# Editing a nanobody against Aeromonas thioredoxin

The target, thioredoxin from Aeromonas: MSNIIKATSAEHCKEQMKSGIVILDFYADWCGPCKILSPVLEQISEEYLDKVRVIKVDVDNDELKPLVTAHRVRGIPTLVFLKDGEVVSTVNGITSKQNIIDKFENL

The starting nanobody, numbered sequentially along its chain: QVQLQESGGGLVQPGGSLRLSCAASGDISSFMAMGWYRQSPGKQRELVATITRDGRTWHVYSVKGRFTISRENAKNAWYLQMNSLKPEDTGVYYCHAAISIFRRSWGQGTQVTVSS

The predicted pose of the binder on its target:
């Protein structure tokens, strides 16, 4: 069972991100570094069950384009960290598992 | 609109090599990523290899160690060196550019056939 949510629309994602600790993962199929990061996010979602929610946002999905634009995402992977609907940090490009944990662990 | 044109496909025996080239009509130095996809008969198009603006590469597991993506920014081109070719590598190969977050360009495709 995956703790990873795949966003289906901008509205679906907004509902899922408005409370708690959330990581938005902006990705695409053509993005090699995104493929490296994906299993790291799965590990984190399993290890931090009930602490953090990971939402994957496919930038090639037209229904999600408003989110890509609203967060001013210009490159991928991009990780956006939120607490209770507010953006608290953004990581551009591939990064380590520990750096990701450091961004949300004490929120 | 950036135009992409592949070359270098063809018929080759198992164990042989081919080098695919993709020529872009504009400056590639700012593209987010450049890559190669393939579509085998009866299958969905799959990403084979990609190279990012900073030079990082990725290759799908089935071609790792046999195929190498590279680029030449000065020539507005990128390449796929395909060694130790197998019948399973048969398909239409497309070059692809992620120019920006929402802008893509595709080549027309070049046939690669690996058969004895």
């Amino acid at each position: 069972m995956s703790n990873i949510i795949k966003a289906t629309s901008a509205e679906h994602c907004k509902e899922q991100m408005k409370s708690g600790i959330v990581i938005l993962d902006f990705y695409a199929d053509w993005c090699g570094p995104c493929k490296i990061l994906s299993p790291v996010l799965e590990q984190i979602s399993e290890e931090y069950l009930d602490k953090v929610r990971v939402i994957k946002v496919d930038v090639d999905n037209d229904e999600l384009k408003p989110l890509v634009t609203a967060h001013r995402v210009r490159g991928i992977p991009t990780l956006v960290f939120l607490k209770d609907g507010e953006v608290v940090s953004t990581v551009n490009g591939i990064t380590s598992k520990q750096n990701i944990i450091d961004k949300f662990e004490n929120l | 609109q950036v135009q992409l044109q592949e070359s270098g496909g063809g018929l080759v025996q198992p164990g042989g090599s081919l080098r695919l080239s993709c020529a872009a009509s504009g400056d590639i130095s700012s593209f987010m990523a450049m890559g190669w996809y393939r579509q085998s008969p009866g299958k969905q198009r799959e990403l084979v290899a990609t190279i990012t603006r900073d030079g990082r590469t990725w290759h799908v597991y089935s071609v790792k160690g046999r195929f190498t993506i590279s680029r030449e920014n000065a020539k507005n081109a990128w390449y796929l060196q395909m060694n130790s070719l197998k019948p399973e590598d048969t398909g239409v190969y497309y070059c692809h550019a992620a120019i920006s977050i929402f802008r893509r360009s595709w080549g027309q495709g070049t046939q690669v056939t690996v058969s004895s």

All structures and binding outcomes here are computed predictions, not measurements.

## Ala98→Ser

Q: What happens when Ala98, in the nanobody's CDR3 loop, becomes serine?

A: The mutant ranks far lower than the starting design, which remains the working design. Ala98 rests against the target's Trp30, and with serine the complex cannot be modeled reliably. A hydroxyl may be costly to bury where a plain methyl group meets the aromatic ring.

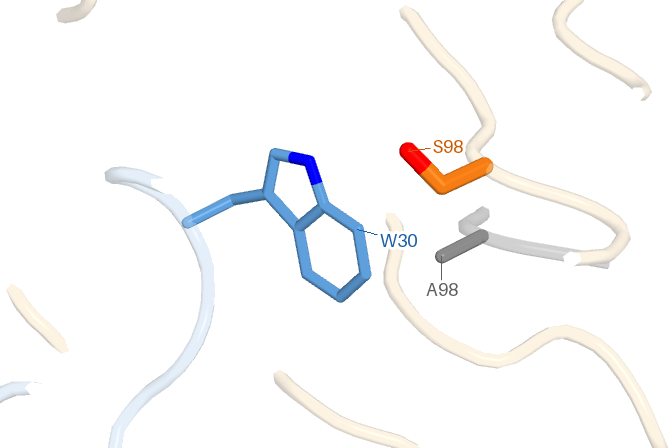
Ala98→Ser beside the target's Trp30, with the old side chain in gray, the new one in orange and target residues in blue. Here and below, any dashes link polar atoms that lie close in one sampled model; some don't hold up in repeat predictions, and the text doesn't count them.

## Phe102→Pro

Q: How does proline fare in place of Phe102, further along CDR3?

A: The predicted effect is positive, and this mutant becomes the working design. Phe102 lies against the target's Lys65 and Val68, whereas proline keeps no consistent hold on the target. Next door, the binder's Ile101 gains contact with the target's Gly75. Proline restricts the backbone, so it may hold the loop in a shape that suits its neighbor.

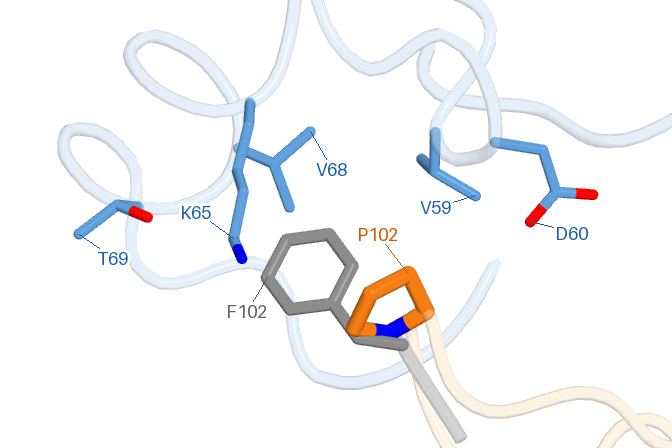
Phe102→Pro with the target's Val59, Asp60, Lys65, Val68 and Thr69.

## Pro102→Glu

Q: What if that proline becomes glutamate?

A: Predicted binding is weaker, so Pro102 stays. Neither residue engages the target consistently, and the losses appear elsewhere. The binder's framework residue Tyr37 loses its hydrogen bond to the target's Asp29, and the binder's Arg104 loses its close fit against the target's Asp60. A looser loop, or added negative charge near Asp60, could be responsible.

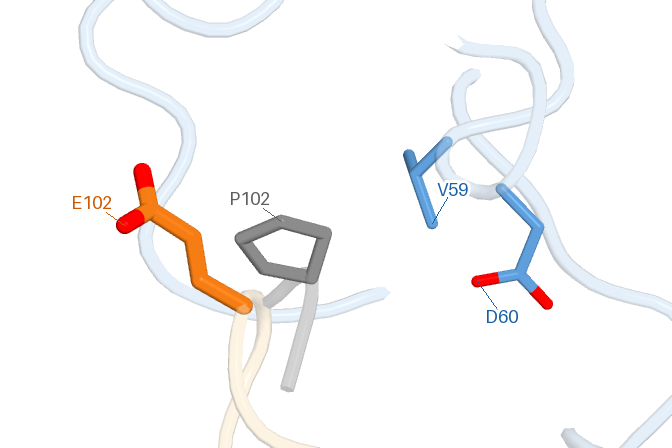
Pro102→Glu with the target's Val59 and Asp60.

## Ile101→Tyr

Q: What does tyrosine do at CDR3 position 101?

A: It has a strongly negative predicted effect, and isoleucine is kept. Ile101 nestles against Val59, Gly75 and Ile76, a largely nonpolar patch formed by target loops. The tyrosine mutant has no dependable placement on the target, perhaps because a long, flat ring cannot fit where a compact branched chain does.

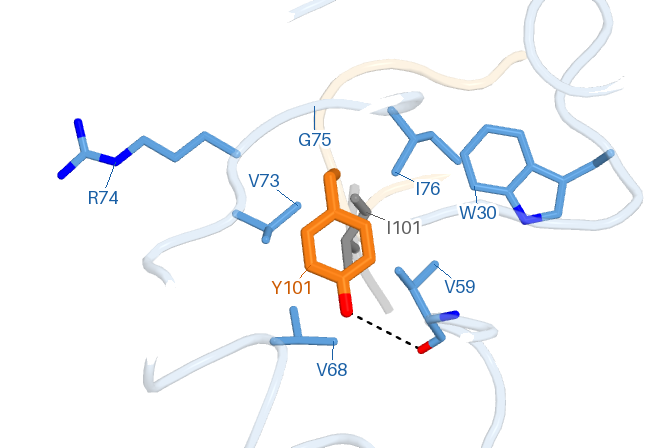
Ile101→Tyr with the target's Trp30, Val59, Val68 and Val73 through Ile76.

## Ala98→Thr

Q: How does threonine compare with alanine at binder position 98?

A: It ranks much lower, leaving the working design unchanged. Thr98 still touches the target's Trp30 and adds hydrogen bonds to Trp30 and Asp60, but the nanobody settles differently. New contacts form, including a salt bridge from its Arg104 to the target's Asp62. Meanwhile its Tyr37, Leu47 and Thr52 lose the target's Asp29, Lys35 and Pro33, respectively. The new bonds apparently cannot repay the disturbance to the wider interface.

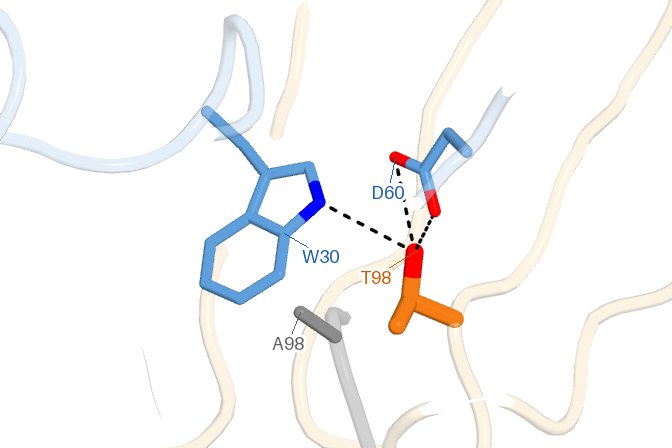
Ala98→Thr with the target's Trp30 and Asp60.

## Ile101→Trp

Q: And tryptophan in place of the binder's Ile101?

A: Predicted binding is far weaker, and the edit is dropped. Isoleucine's fit against the target's Val59, Gly75 and Ile76 gives way to a complex with no trustworthy arrangement. Tryptophan offers plenty of nonpolar surface, so shape and bulk are the likelier problem.

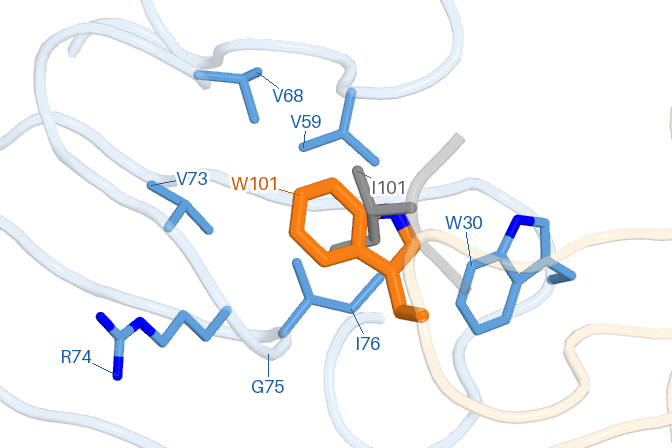
Ile101→Trp with the target's Trp30, Val59, Val68 and Val73 through Ile76.

## Met32→Glu

Q: What follows when Met32, in CDR1, becomes glutamate?

A: The mutant falls far down the ranking, so methionine remains. Met32 leans on the target's Trp30 and Gly75, while the glutamate version cannot be placed with any certainty. Burying a carboxylate here would probably strip away its water without supplying a charged partner.

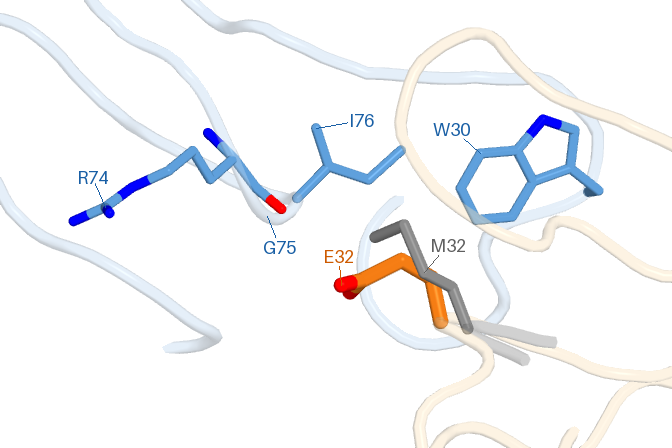
Met32→Glu with the target's Trp30, Arg74, Gly75 and Ile76.

## Arg104→Gln

Q: What is the effect of glutamine at CDR3 position 104?

A: The predicted effect is negative, and arginine stays. Arg104 lies against the target's Trp30 and Asp60 and forms a salt bridge with the latter. Shorter and neutral, glutamine only grazes them, and the binder's Thr52 also loses contact with the target's Pro33. Both reach and positive charge seem useful here.

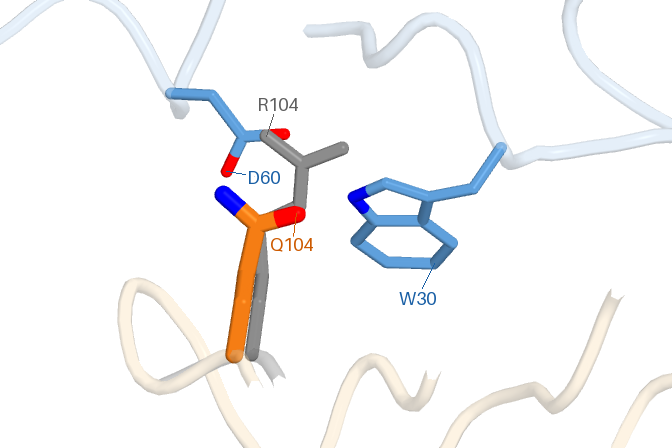
Arg104→Gln with the target's Trp30 and Asp60.

## Thr50→Gly

Q: How does the design respond when Thr50, in CDR2, becomes glycine?

A: Predicted binding weakens sharply, so the working design keeps Thr50. Threonine hydrogen-bonds to the backbone of the target's Trp30, and glycine has no side chain to do so. The nanobody repositions: its Tyr37 trades the target's Asp29 for Asp60, and its Leu47 and Thr52 leave the target's Lys35 and Pro33. That backbone bond may help set the binder's orientation.

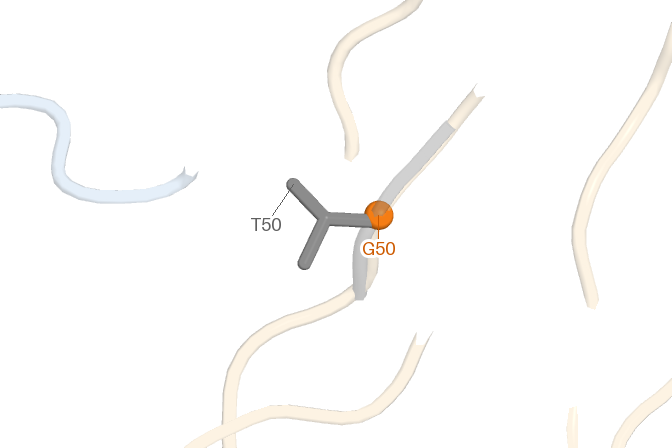
Thr50→Gly, with the old binder laid onto the new pose and no target residue near enough to draw.

## Ile101→Ser

Q: What about a small, polar serine at binder position 101?

A: This mutant ranks far lower and is set aside. Where isoleucine covers the target's Val59, Gly75 and Ile76, serine yields no reliable model of the complex. It presumably leaves the patch underfilled. Together with the aromatic mutants, this suggests a need for a medium-sized aliphatic side chain.

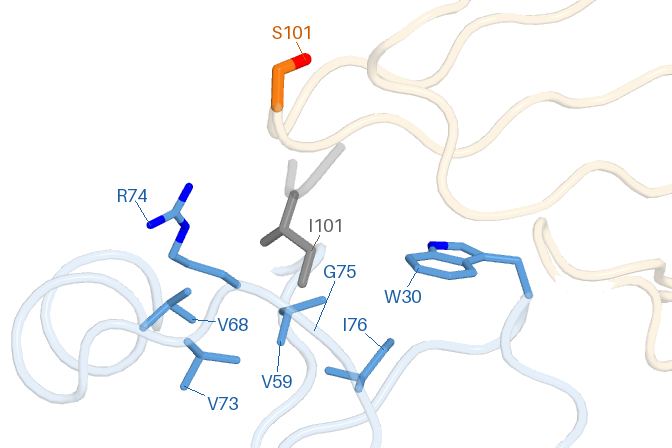
Ile101→Ser, laid onto the earlier design's pose, with the target's Trp30, Val59, Val68 and Val73 through Ile76.

## Met32→Leu

Q: How does leucine do in place of the binder's Met32?

A: Predicted binding is stronger, and Leu32 joins Pro102 in the working design. Leucine keeps methionine's contact with the target's Trp30 but gives up Gly75, so the contacts alone do not explain the gain. Unlike glutamate, it preserves the nonpolar surface, and being less flexible than methionine, it may cost less to fix in place.

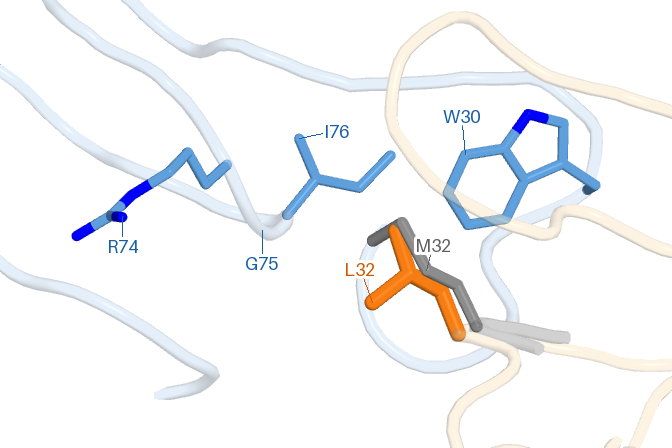
Met32→Leu with the target's Trp30, Arg74, Gly75 and Ile76.

## Ala98→Glu

Q: What happens with glutamate at binder position 98?

A: The predicted effect is strongly negative, so alanine is retained. Glu98 loses alanine's contact with the target's Trp30 and merely brushes its Pro33 as the nanobody moves. The binder's Leu32 and Ala33 also leave Trp30, while its Thr50 now meets the target's Gly32 and Ile36. A long, charged side chain seems hard to accommodate beside the tryptophan.

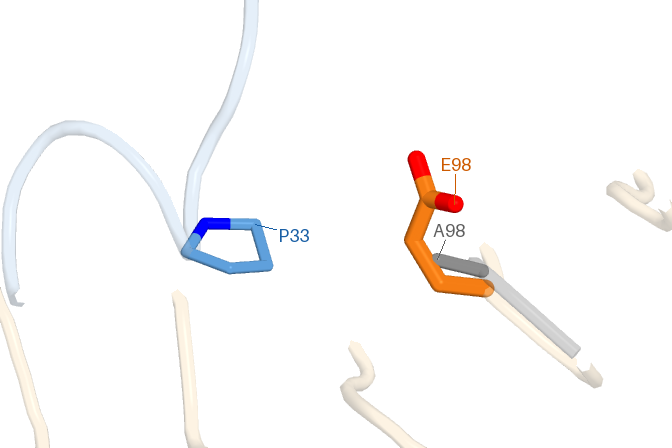
Ala98→Glu, with the old binder laid onto the new pose and the target's Pro33 drawn.

## His96→Tyr

Q: What comes of exchanging His96, at the base of CDR3, for tyrosine?

A: The mutant ranks much lower, and histidine stays. His96 is another residue touching the target's Trp30, and with tyrosine no credible binding arrangement emerges. Both side chains are aromatic, but the larger one may crowd the space that Trp30 occupies.

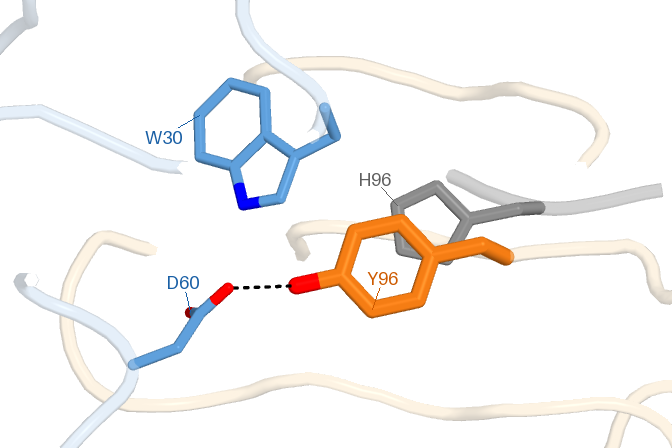
His96→Tyr with the target's Trp30 and Asp60.

## Met34→Ser

Q: What does serine do in place of Met34, in CDR1?

A: It ranks higher, and Ser34 is carried into the working design. Neither residue makes lasting contact with the target. Elsewhere, the binder's Leu47 gains contact with the target's Trp30, and its Ile101 with the target's Val73. The benefit is probably indirect, perhaps because a smaller side chain lets the binding surface settle differently.

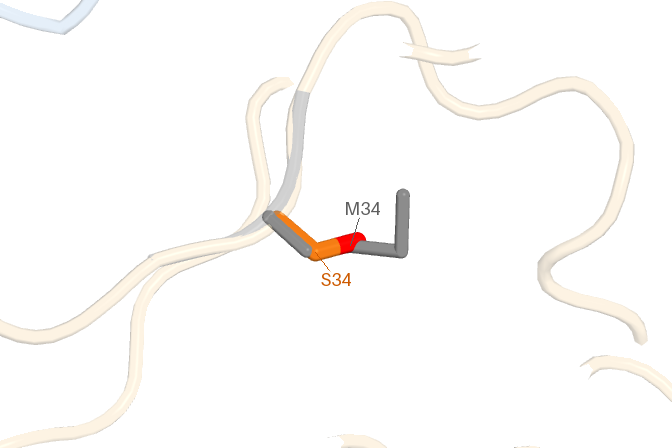
Met34→Ser, with no target residue near enough to draw.

## Pro102→Leu

Q: How does leucine compare with proline at binder position 102?

A: Predicted binding is much weaker, so proline is kept. Pro102 only skims the target's Val59 and Asp60, whereas leucine reaches Lys65 and Val68, as phenylalanine did. However, the binder's Ile101 loses the target's Arg74 while gaining Val68, and the binder's Arg104 loses its close fit against the target's Asp60. This position appears more valuable for shaping the loop than for touching the target.

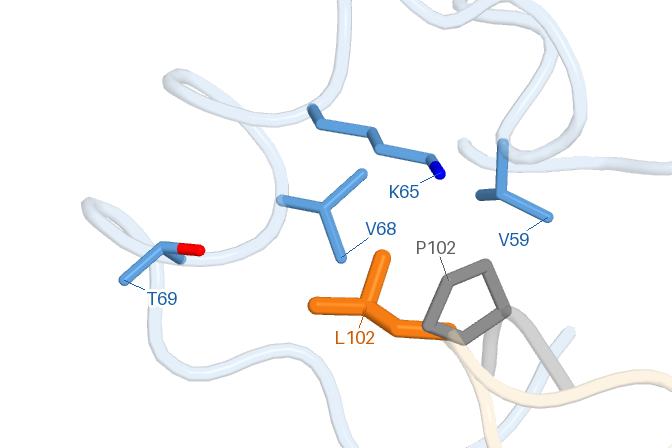
Pro102→Leu with the target's Val59, Lys65, Val68 and Thr69.

## Ala98→Pro

Q: What about proline in place of the binder's Ala98?

A: The predicted effect is large and negative, and the edit is not kept. Alanine's contact with the target's Trp30 disappears, and the nanobody sits in a different position. Its Leu32 and Ala33 move from Trp30 to the target's Gly93 and Pro33, respectively, and its Tyr37 lets go of the target's Asp29. Proline is nonpolar, but its ring and missing backbone NH may distort this stretch of the chain.

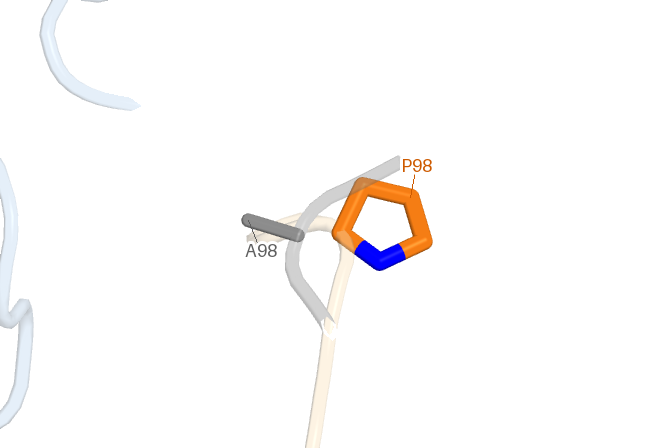
Ala98→Pro, with the old binder laid onto the new pose and no target residue near enough to draw.

## The final design

The best design combines Met32→Leu, Met34→Ser and Phe102→Pro. It ranks far higher than the start, and its interface is predicted with confidence.

Its sequence: QVQLQESGGGLVQPGGSLRLSCAASGDISSFLASGWYRQSPGKQRELVATITRDGRTWHVYSVKGRFTISRENAKNAWYLQMNSLKPEDTGVYYCHAAISIPRRSWGQGTQVTVSS

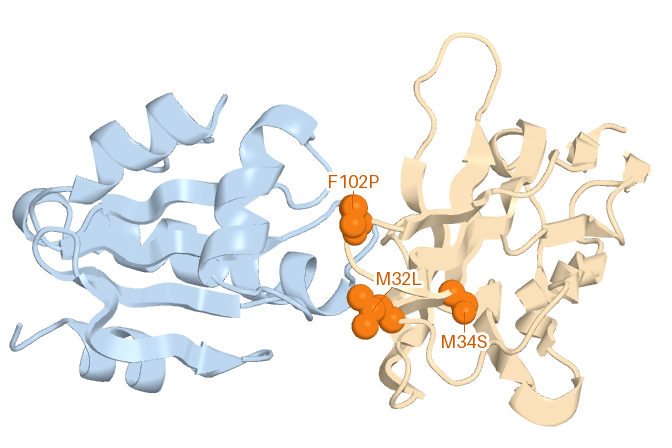
The whole final complex, with the target in pale blue, the binder in pale orange and the side chains that differ from the start as orange spheres.

## What this target wants from a binder

Above all, the predictions favor a close, mostly nonpolar fit around the target's Trp30, supplied by the binder's Leu32, Ala33, Leu47, His96, Ala98 and Arg104. Position 98 favors a tiny nonpolar side chain, with alanine far ahead of serine, threonine, glutamate and proline. Position 32 favors an aliphatic residue, and position 96 prefers histidine to the larger tyrosine.

The binder's Ile101 covers a second patch, the target's Val59 and Val73 through Ile76, where a medium-sized, branched hydrophobic side chain is favored. The binder's Leu47, Thr52 and Trp58 meet the target's helix at Gly32, Pro33 and Lys35, though these binder positions were not varied.

Polar contacts appear to orient the nanobody. The predictions favor a hydrogen-bonding side chain at Thr50 for the target's Trp30 backbone, and a long, positive one at Arg104 for the target's Asp60. The hydrogen bond from the binder's Tyr37 to the target's Asp29 is lost in several lower-ranking mutants. Pro102 and Ser34 seem to help indirectly.

The predictions argue against hydroxyl or acidic side chains at binder position 98, a negative charge at 32, aromatic or small polar residues at 101, and extra contacts at 102 that unsettle its neighbors.